Designing a minibinder against an archaeal DUF371 protein

The target is a DUF371 domain-containing protein from Archaea.

Target sequence: MSREFITARGHPMIRATHPTTLMITKEDSVGQRGNCIIAVGADKGSLDLSDEIKEEIREGSKILLTLKTDEFEENVFAWGHPALTFTHKTDIVIRKSSFICPRTLGIRSNKGAADISREMVRHLQNTKSMVEISIEALPELNPIFKRQKNPNS

Starting binder sequence: SVEEELRELLGFFTEKQLQNIFNSFSEADLRELASKLSELKKVMSAKSFEEHNREAFAKFLKNN

A model of the two together, with the target as the first chain:
């Protein structure tokens, strides 16, 4: 089970209002993509993830992304996919949809930017706020569940 | 026993819920489940572990 750690910061212009997408970026500003951005000044984009975690996520592993500050913790689940390229220099994106681009870390997420607690978002609206982001590729439970003994509905 | 291990890992479920899980799988599958849940617990907070497992096992719990 591989883990990746990313450090990033808040920014006054973080809105975190996008209903289906959230993004972490190495960039120091919040521009036209701004309503999906939840952290800036990251030390890694999708390109920078380890080869080990990229391989595990391409195998279709469930992903846990954790956003942790001194006061708040937010957990986001998503799914890997063989088509993920991990080729973006600055950005990492998680989507509720199945859309894949060079930024995409995971699809079919349970959360977009709008789902991050407003208390955490307010904390992140400060350039001095630090956030630790962890990414884990999780072991699969679905094969076991497919072997369940019936009773079914 | 694997059931004792699973009771410890899934302590947030009721005994009725646990019995539904135990009755749904072979002993071999219960051992694989315990092994995978042990791995997950190492990387998750207690809150995220519970949230994850309530979602994952929802089908087995909805009749309780």
């Amino acid at each position: 089970m591989s883990r990746e750690f990313i450090t990033a910061r808040g920014h006054p212009m973080i809105r975190a209002t996008h209903p289906t997408t959230l993004m972490i970026t190495k960039e120091d500003s919040v521009g036209q993509r701004g309503n999906c951005i939840i952290a800036v000044g990251a030390d890694k984009g999708s390109l920078d993830l380890s080869d080990e975690i990229k391989e595990e996520i391409r195998e279709g592993s469930k992903i846990l992304l954790t956003l942790k500050t001194d006061e708040f913790e937010e957990n986001v689940f998503a799914w890997g996919h063989p088509a993920l390229t991990f080729t973006h220099k600055t950005d990492i994106v998680i989507r509720k949809s199945s859309f894949i681009c060079p930024r995409t870390l995971g699809i079919r997420s349970n959360k977009g930017a709008a789902d991050i607690s407003r208390e955490m978002v307010r904390h992140l609206q400060n350039t001095k706020s630090m956030v630790e982001i962890s990414i884990e590729a999780l072991p699969e439970l679905n094969p076991i569940f497919k072997r369940q003994k019936n009773p079914n509905s | 026993s694997v059931e004792e291990e699973l009771r410890e890992l899934l302590g947030f479920f009721t005994e009725k819920q646990l019995q539904n899980i135990f009755n749904s799988f072979s002993e071999a599958d219960l051992r694989e489940l315990a092994s995978k849940l042990s791995e997950l617990k190492k990387v998750m907070s207690a809150k995220s572990f519970e949230e994850h497992n309530r979602e994952a096992f929802a089908k087995f719990l909805k009749n309780n």

Every structure and outcome here comes from comparing computer predictions, and none has been measured.

1. How would binding shift if the binder took on F25Y and S48A? Result: It would probably strengthen. In a binder loop, Y25 keeps the old ring's contacts with target I144, F145 and Q148, adds R147, and makes a backbone hydrogen bond to K149. In helix 4, A48 rests against target N75 as the serine did. Neither change is tested alone, so the credit cannot be divided. Both enter the parent, the best design so far, on which the next variant is built.

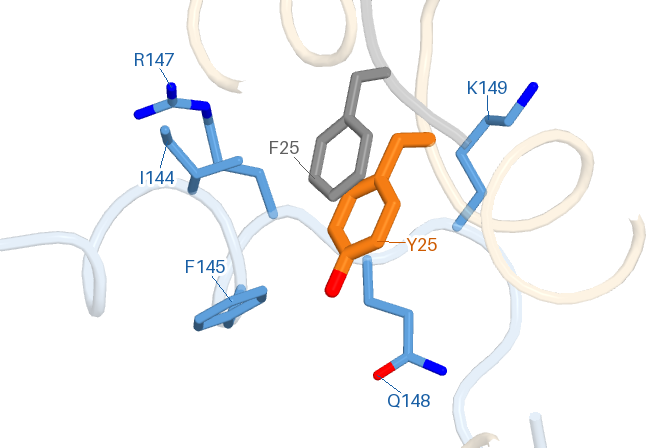
F25Y beside target I144, F145, R147, Q148 and K149, with the old side chain gray, the new one orange and target residues blue. Throughout, dashed lines are the polar contacts of just the one model drawn; the description keeps to bonds found in a majority of the models.

2. Is binding enhanced by the L40I variant? Result: Yes, it is predicted to be enhanced. This helix 3 position stays against target P139 but trades L138 for L141, while binder V43 regains a contact with target E136. Isoleucine is about as hydrophobic as leucine but branches nearer the backbone, which may fit this patch better. L40I is carried forward.

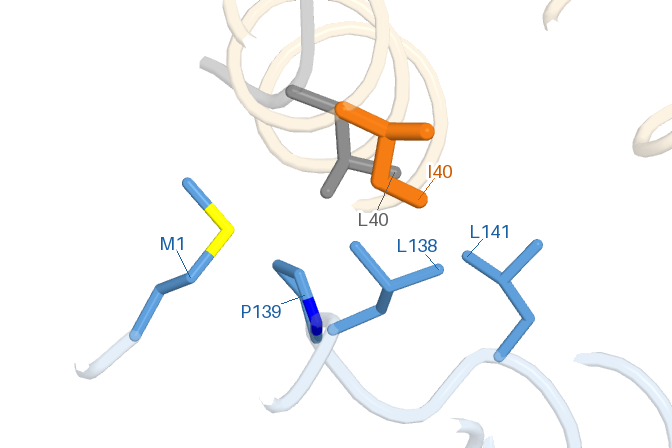
L40I with target M1, L138, P139 and L141.

3. What does F57Y mean for binding? Result: Greatly reduced binding is predicted. In the parent, F57 in helix 4 lies against target F145. With tyrosine there, the binder cannot be placed reliably, so there are no new contacts to read. One possibility is that the added hydroxyl is costly to bury in nonpolar surroundings. The parent keeps F57.

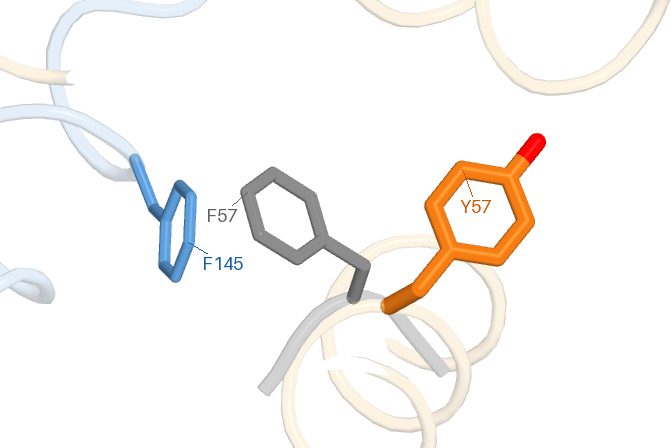
F57Y overlaid on the parent's pose, next to target F145.

4. What is the expected affinity change for Y25D, L33V and K36V together? Result: A large decrease. The parent's Y25 nestles among target I144, F145, R147 and Q148. In helix 3, L33 meets target I144, and K36 lies along target P139 and L141 while hydrogen bonding to the E140 backbone. The variant has no dependable binding arrangement. Shortening all three side chains plausibly strips away too much packing, and the changes are dropped.

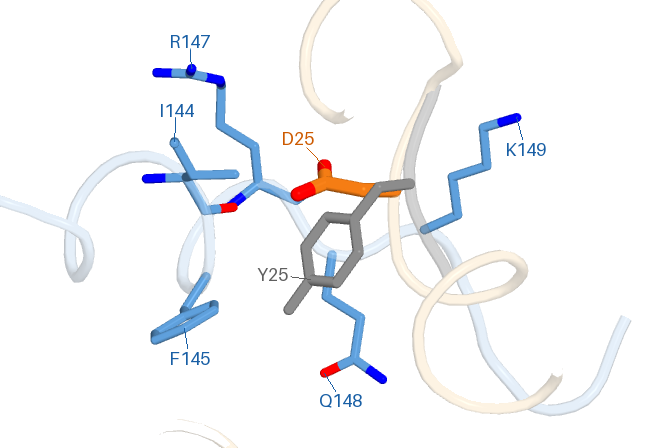
Y25D overlaid on the parent's pose, with target I144, F145, R147, Q148 and K149.

5. Does the variant with Y25F, L33I and H52Y retain less affinity than the parent? Result: Yes, it is predicted to retain less. Binder F25 loses target R147 and the hydrogen bond that Y25 makes to the F145 backbone in this parent. I33 still meets target I144, and Y52 in helix 4 adds target L138 and L141 to histidine's K62 and F77. Binder K36 also loses its hydrogen bond. The lost bonds may outweigh the added packing, and the parent stays.

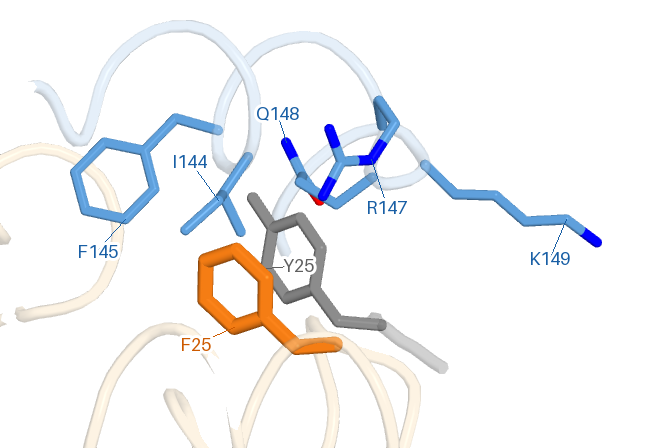
Y25F among target I144, F145, R147, Q148 and K149.

6. How would binding respond to E39Y and H52Y? Result: It would likely weaken. In helix 3, Y39 keeps glutamate's contact with target P139 and reaches M1, which binder V43 no longer touches. Y52 again extends to target L138 and L141. These mostly added contacts do not explain the decline, and the pair is not adopted.

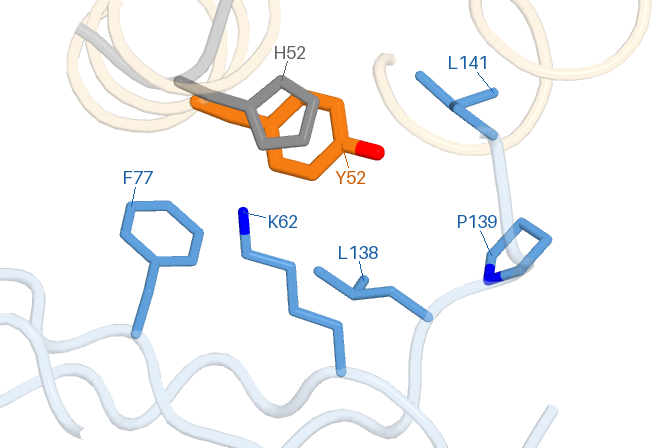
H52Y with target K62, F77, L138, P139 and L141.

7. Do S24L, D29F and F57Y enhance binding? Result: No, predicted binding is sharply diminished. In the parent, S24 in helix 2 bonds backbone to backbone with target K149, D29 in helix 3 forms a salt bridge with target R147, and F57 meets target F145. The variant's placement is too uncertain to interpret. Phenylalanine cannot replace the salt bridge, but F57Y is already damaging alone, so the other two cannot be judged. All three are discarded.

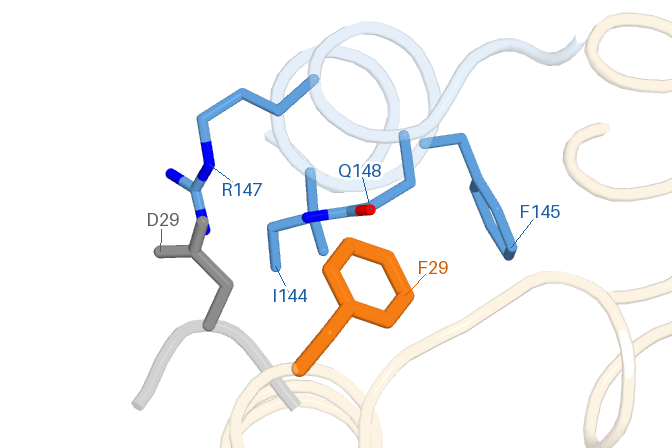
D29F near target I144, F145, R147 and Q148.

8. What is the binding consequence of H52Y alone? Result: Essentially unaltered binding is predicted. The larger ring keeps target K62 and F77 and adds L138 and L141, while binder K36 loses its hydrogen bond to the target's E140 backbone. The gains and the loss may cancel, and the parent is unchanged.

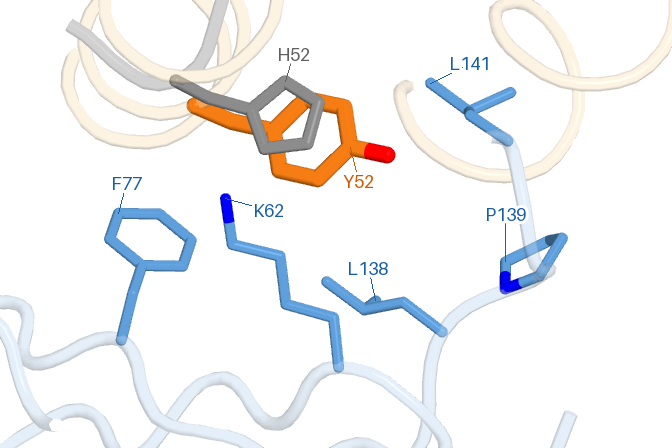
H52Y beside target K62, F77, L138, P139 and L141.

9. What affinity change is expected from K42S? Result: An increase. Neither lysine nor serine at this helix 3 position makes a lasting contact with the target. Elsewhere, binder F60 gains a contact with target Q148, so the effect may be indirect, though the contacts give no clear mechanism. K42S joins the parent.

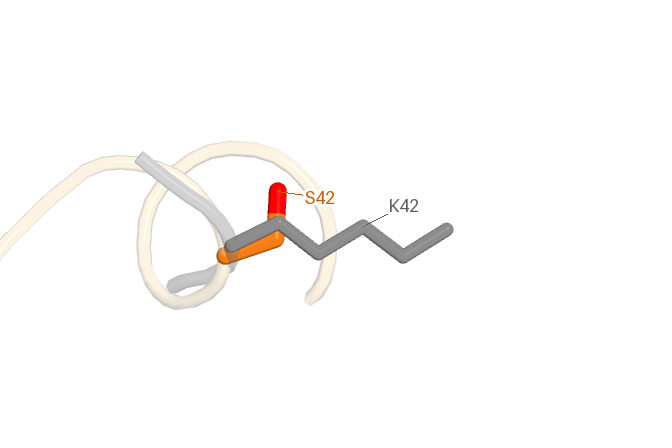
K42S, with no target residue close enough to be drawn.

10. Does the binder hold less affinity with N23R and H52Y? Result: Yes, it is modelled to hold less. In helix 2, R23 only grazes target K149, as asparagine did. Y52 again adds target L138 and L141, but binder K36 loses both target P139 and its bond to E140, and binder E51 loses target F77. Those losses may account for the decline. The variant is set aside.

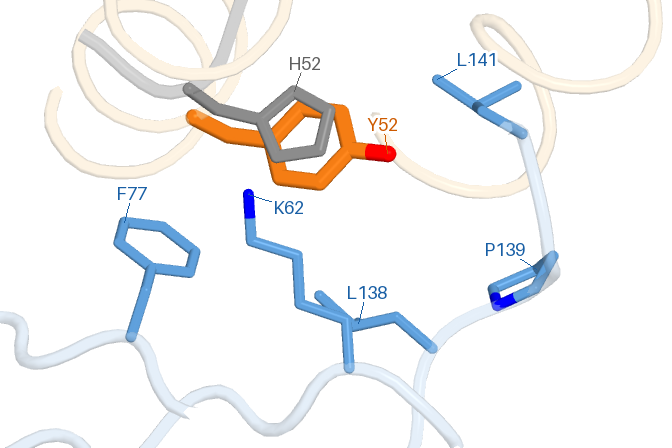
H52Y and target residues K62, F77, L138, P139 and L141.

11. How would binding shift with Y25F and A48S? Result: It would likely weaken a great deal. These changes restore the starting residues. The parent's Y25 touches target I144, F145, R147 and Q148, and its A48 touches target N75, whereas the variant finds no convincing placement. This supports the value of Y25 and A48 as a pair without separating them, and both stay.

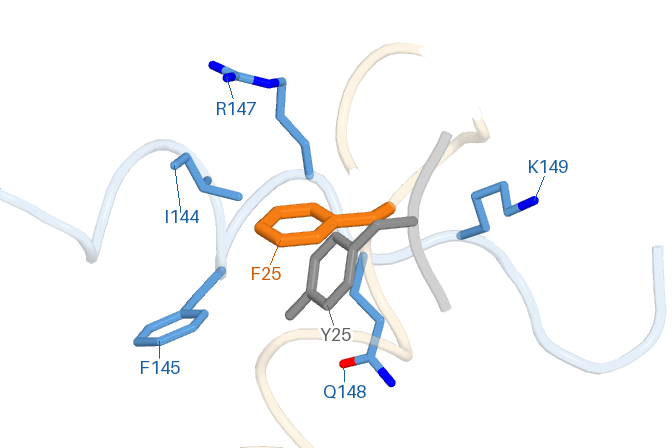
Y25F overlaid on the parent's pose, with target I144, F145, R147, Q148 and K149.

12. Is binding enhanced by combining N23R, E39Y and H52Y? Result: Yes, the prediction is enhanced binding. Binder Y39 keeps target P139 and adds a hydrogen bond to E136, an acidic residue that the old glutamate might have repelled. Y52 adds target L138 and L141, R23 merely brushes target K149 and N150, and binder S45 gains a backbone hydrogen bond to target N75. Only E39Y separates this from variant 10, so it helps in this setting. It does not help in variant 6, which lacks R23 and S42, suggesting that its benefit depends on the surrounding sequence. All three changes are carried forward.

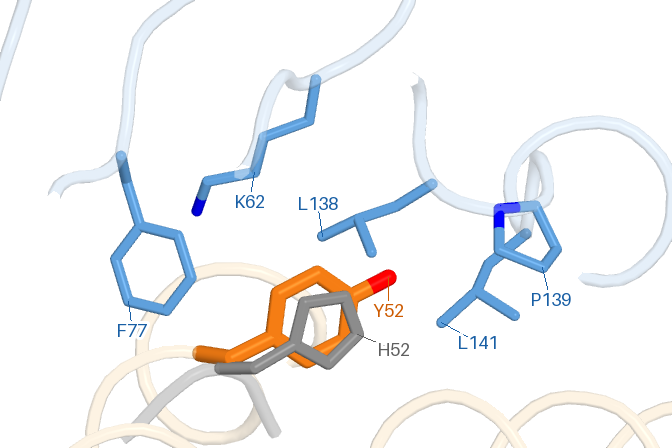
H52Y shown against target K62, F77, L138, P139 and L141.

13. What do Y25D and K36M do to binding? Result: Predicted binding is greatly reduced. The parent's Y25 covers the target around I144 and F145, and its K36 bonds to the target's E140 backbone. Aspartate swaps the ring for a small charged group, and methionine lacks lysine's amine. Either could be why no trustworthy complex emerges. Neither is kept.

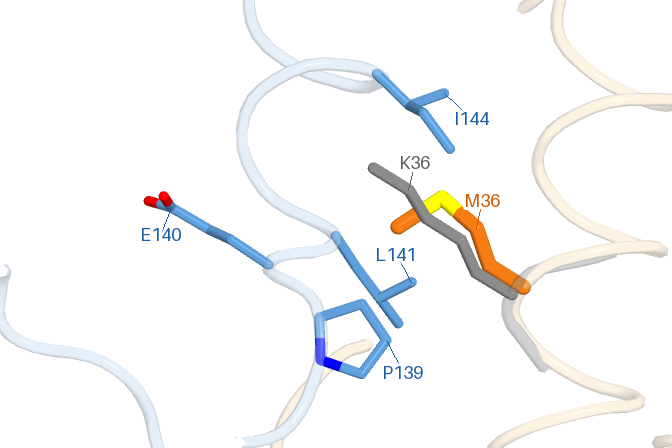
K36M with target P139, E140, L141 and I144.

14. What is the expected affinity change for K36M alone? Result: A large decrease. Methionine still lies along target P139 and L141 and touches E140, but the hydrogen bond to the E140 backbone is gone. Variant 8 loses that bond with little net cost, so the bond may not be the whole explanation, and lysine's positive charge beside an acidic residue may also matter. K36 stays.

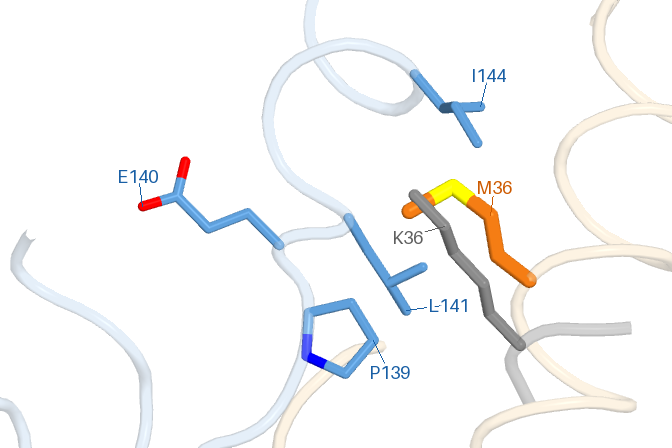
K36M alongside target P139, E140, L141 and I144.

15. Does the L37V variant retain less affinity than the parent? Result: Yes, its computed affinity is far lower. Both side chains, in helix 3, only skim target L141, and binder F60 loses target Q148. That hardly explains so large a drop. Valine is smaller and less suited to helices, so it may unsettle the binder's own fold. L37 is retained.

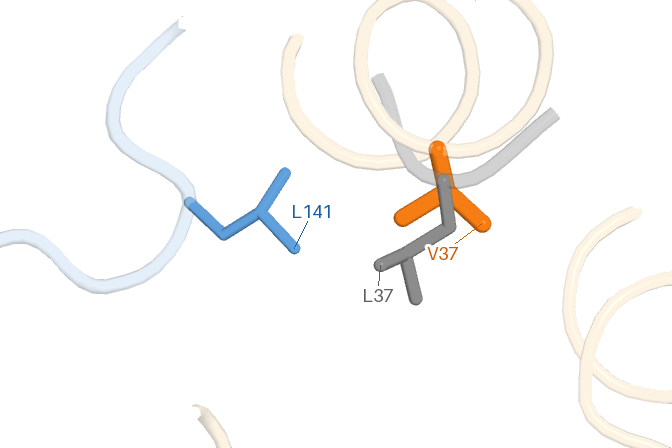
L37V next to target L141.

16. How would binding move if the binder took on S24A and I40M? Result: It would probably weaken substantially. A24 keeps the backbone bond to target K149 and adds a contact with Q148, while M40 touches target P139 as isoleucine did. Elsewhere, binder Y39 loses its bond to target E136, V43 loses target L64, and S45 trades its backbone bond to target N75 for a bond to E73. The longer methionine may disturb these neighbors, but neither change is isolated. Both are dropped.

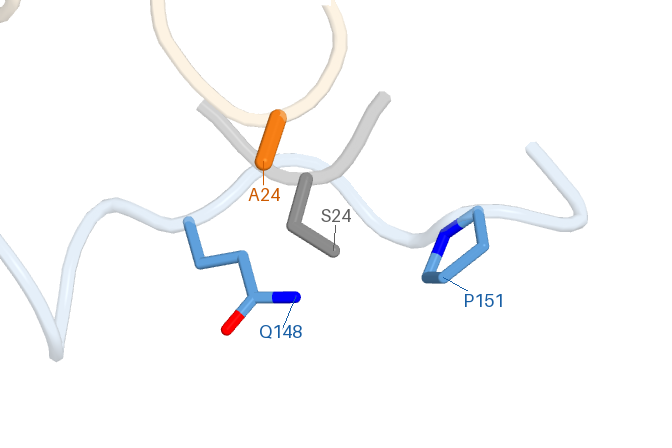
S24A near target Q148 and P151.

17. Is binding enhanced by N64G? Result: No, it is predicted to be diminished. The binder's C-terminal residue sits in a loop, where asparagine lightly touches target Q148 and P151 and glycine makes no persistent contact. Losing that touch or loosening the chain end could be responsible, though the evidence is thin. N64 remains.

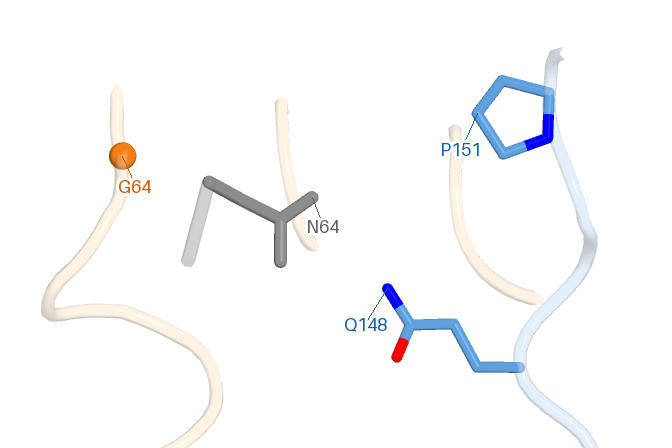
N64G with target Q148 and P151.

The best design overall is variant 12, which carries N23R, F25Y, E39Y, L40I, K42S, S48A and H52Y. It is predicted to bind far better than the starting design, and its interface is modelled with confidence.

Final binder sequence: SVEEELRELLGFFTEKQLQNIFRSYSEADLRELASKLSYIKSVMSAKAFEEYNREAFAKFLKNN

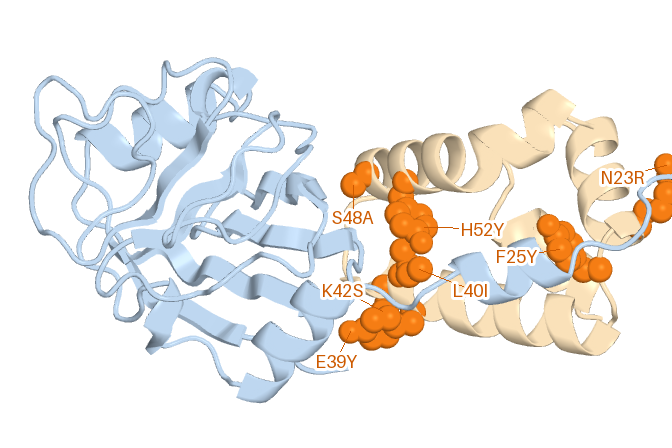
The final complex, with the target pale blue, the binder pale orange and side chains that differ from the start as orange spheres.

The predictions favor a binder that covers the target's L141, I144 and F145 with aromatic and hydrophobic side chains: tyrosine at 25, leucine at 33 and phenylalanine at 57. Beside that patch, the binder's acidic D29 and E32 pair with target R147. Along target E136 to L141, they favor lysine at 36, isoleucine at 40 and, in the company of R23, S42 and Y52, a hydrogen-bonding tyrosine at 39. On the target's strands, binder V43, M44, A48 and Y52 cover L64, N75 and F77, while binder E55 pairs with target K62.

The predictions disfavor a hydroxyl on F57, methionine in place of K36, and every tested combination that removes Y25. They also argue against judging a change by added contacts, since H52Y alone brings no clear gain, and against assuming that marginal positions such as L37 and N64 can be trimmed freely.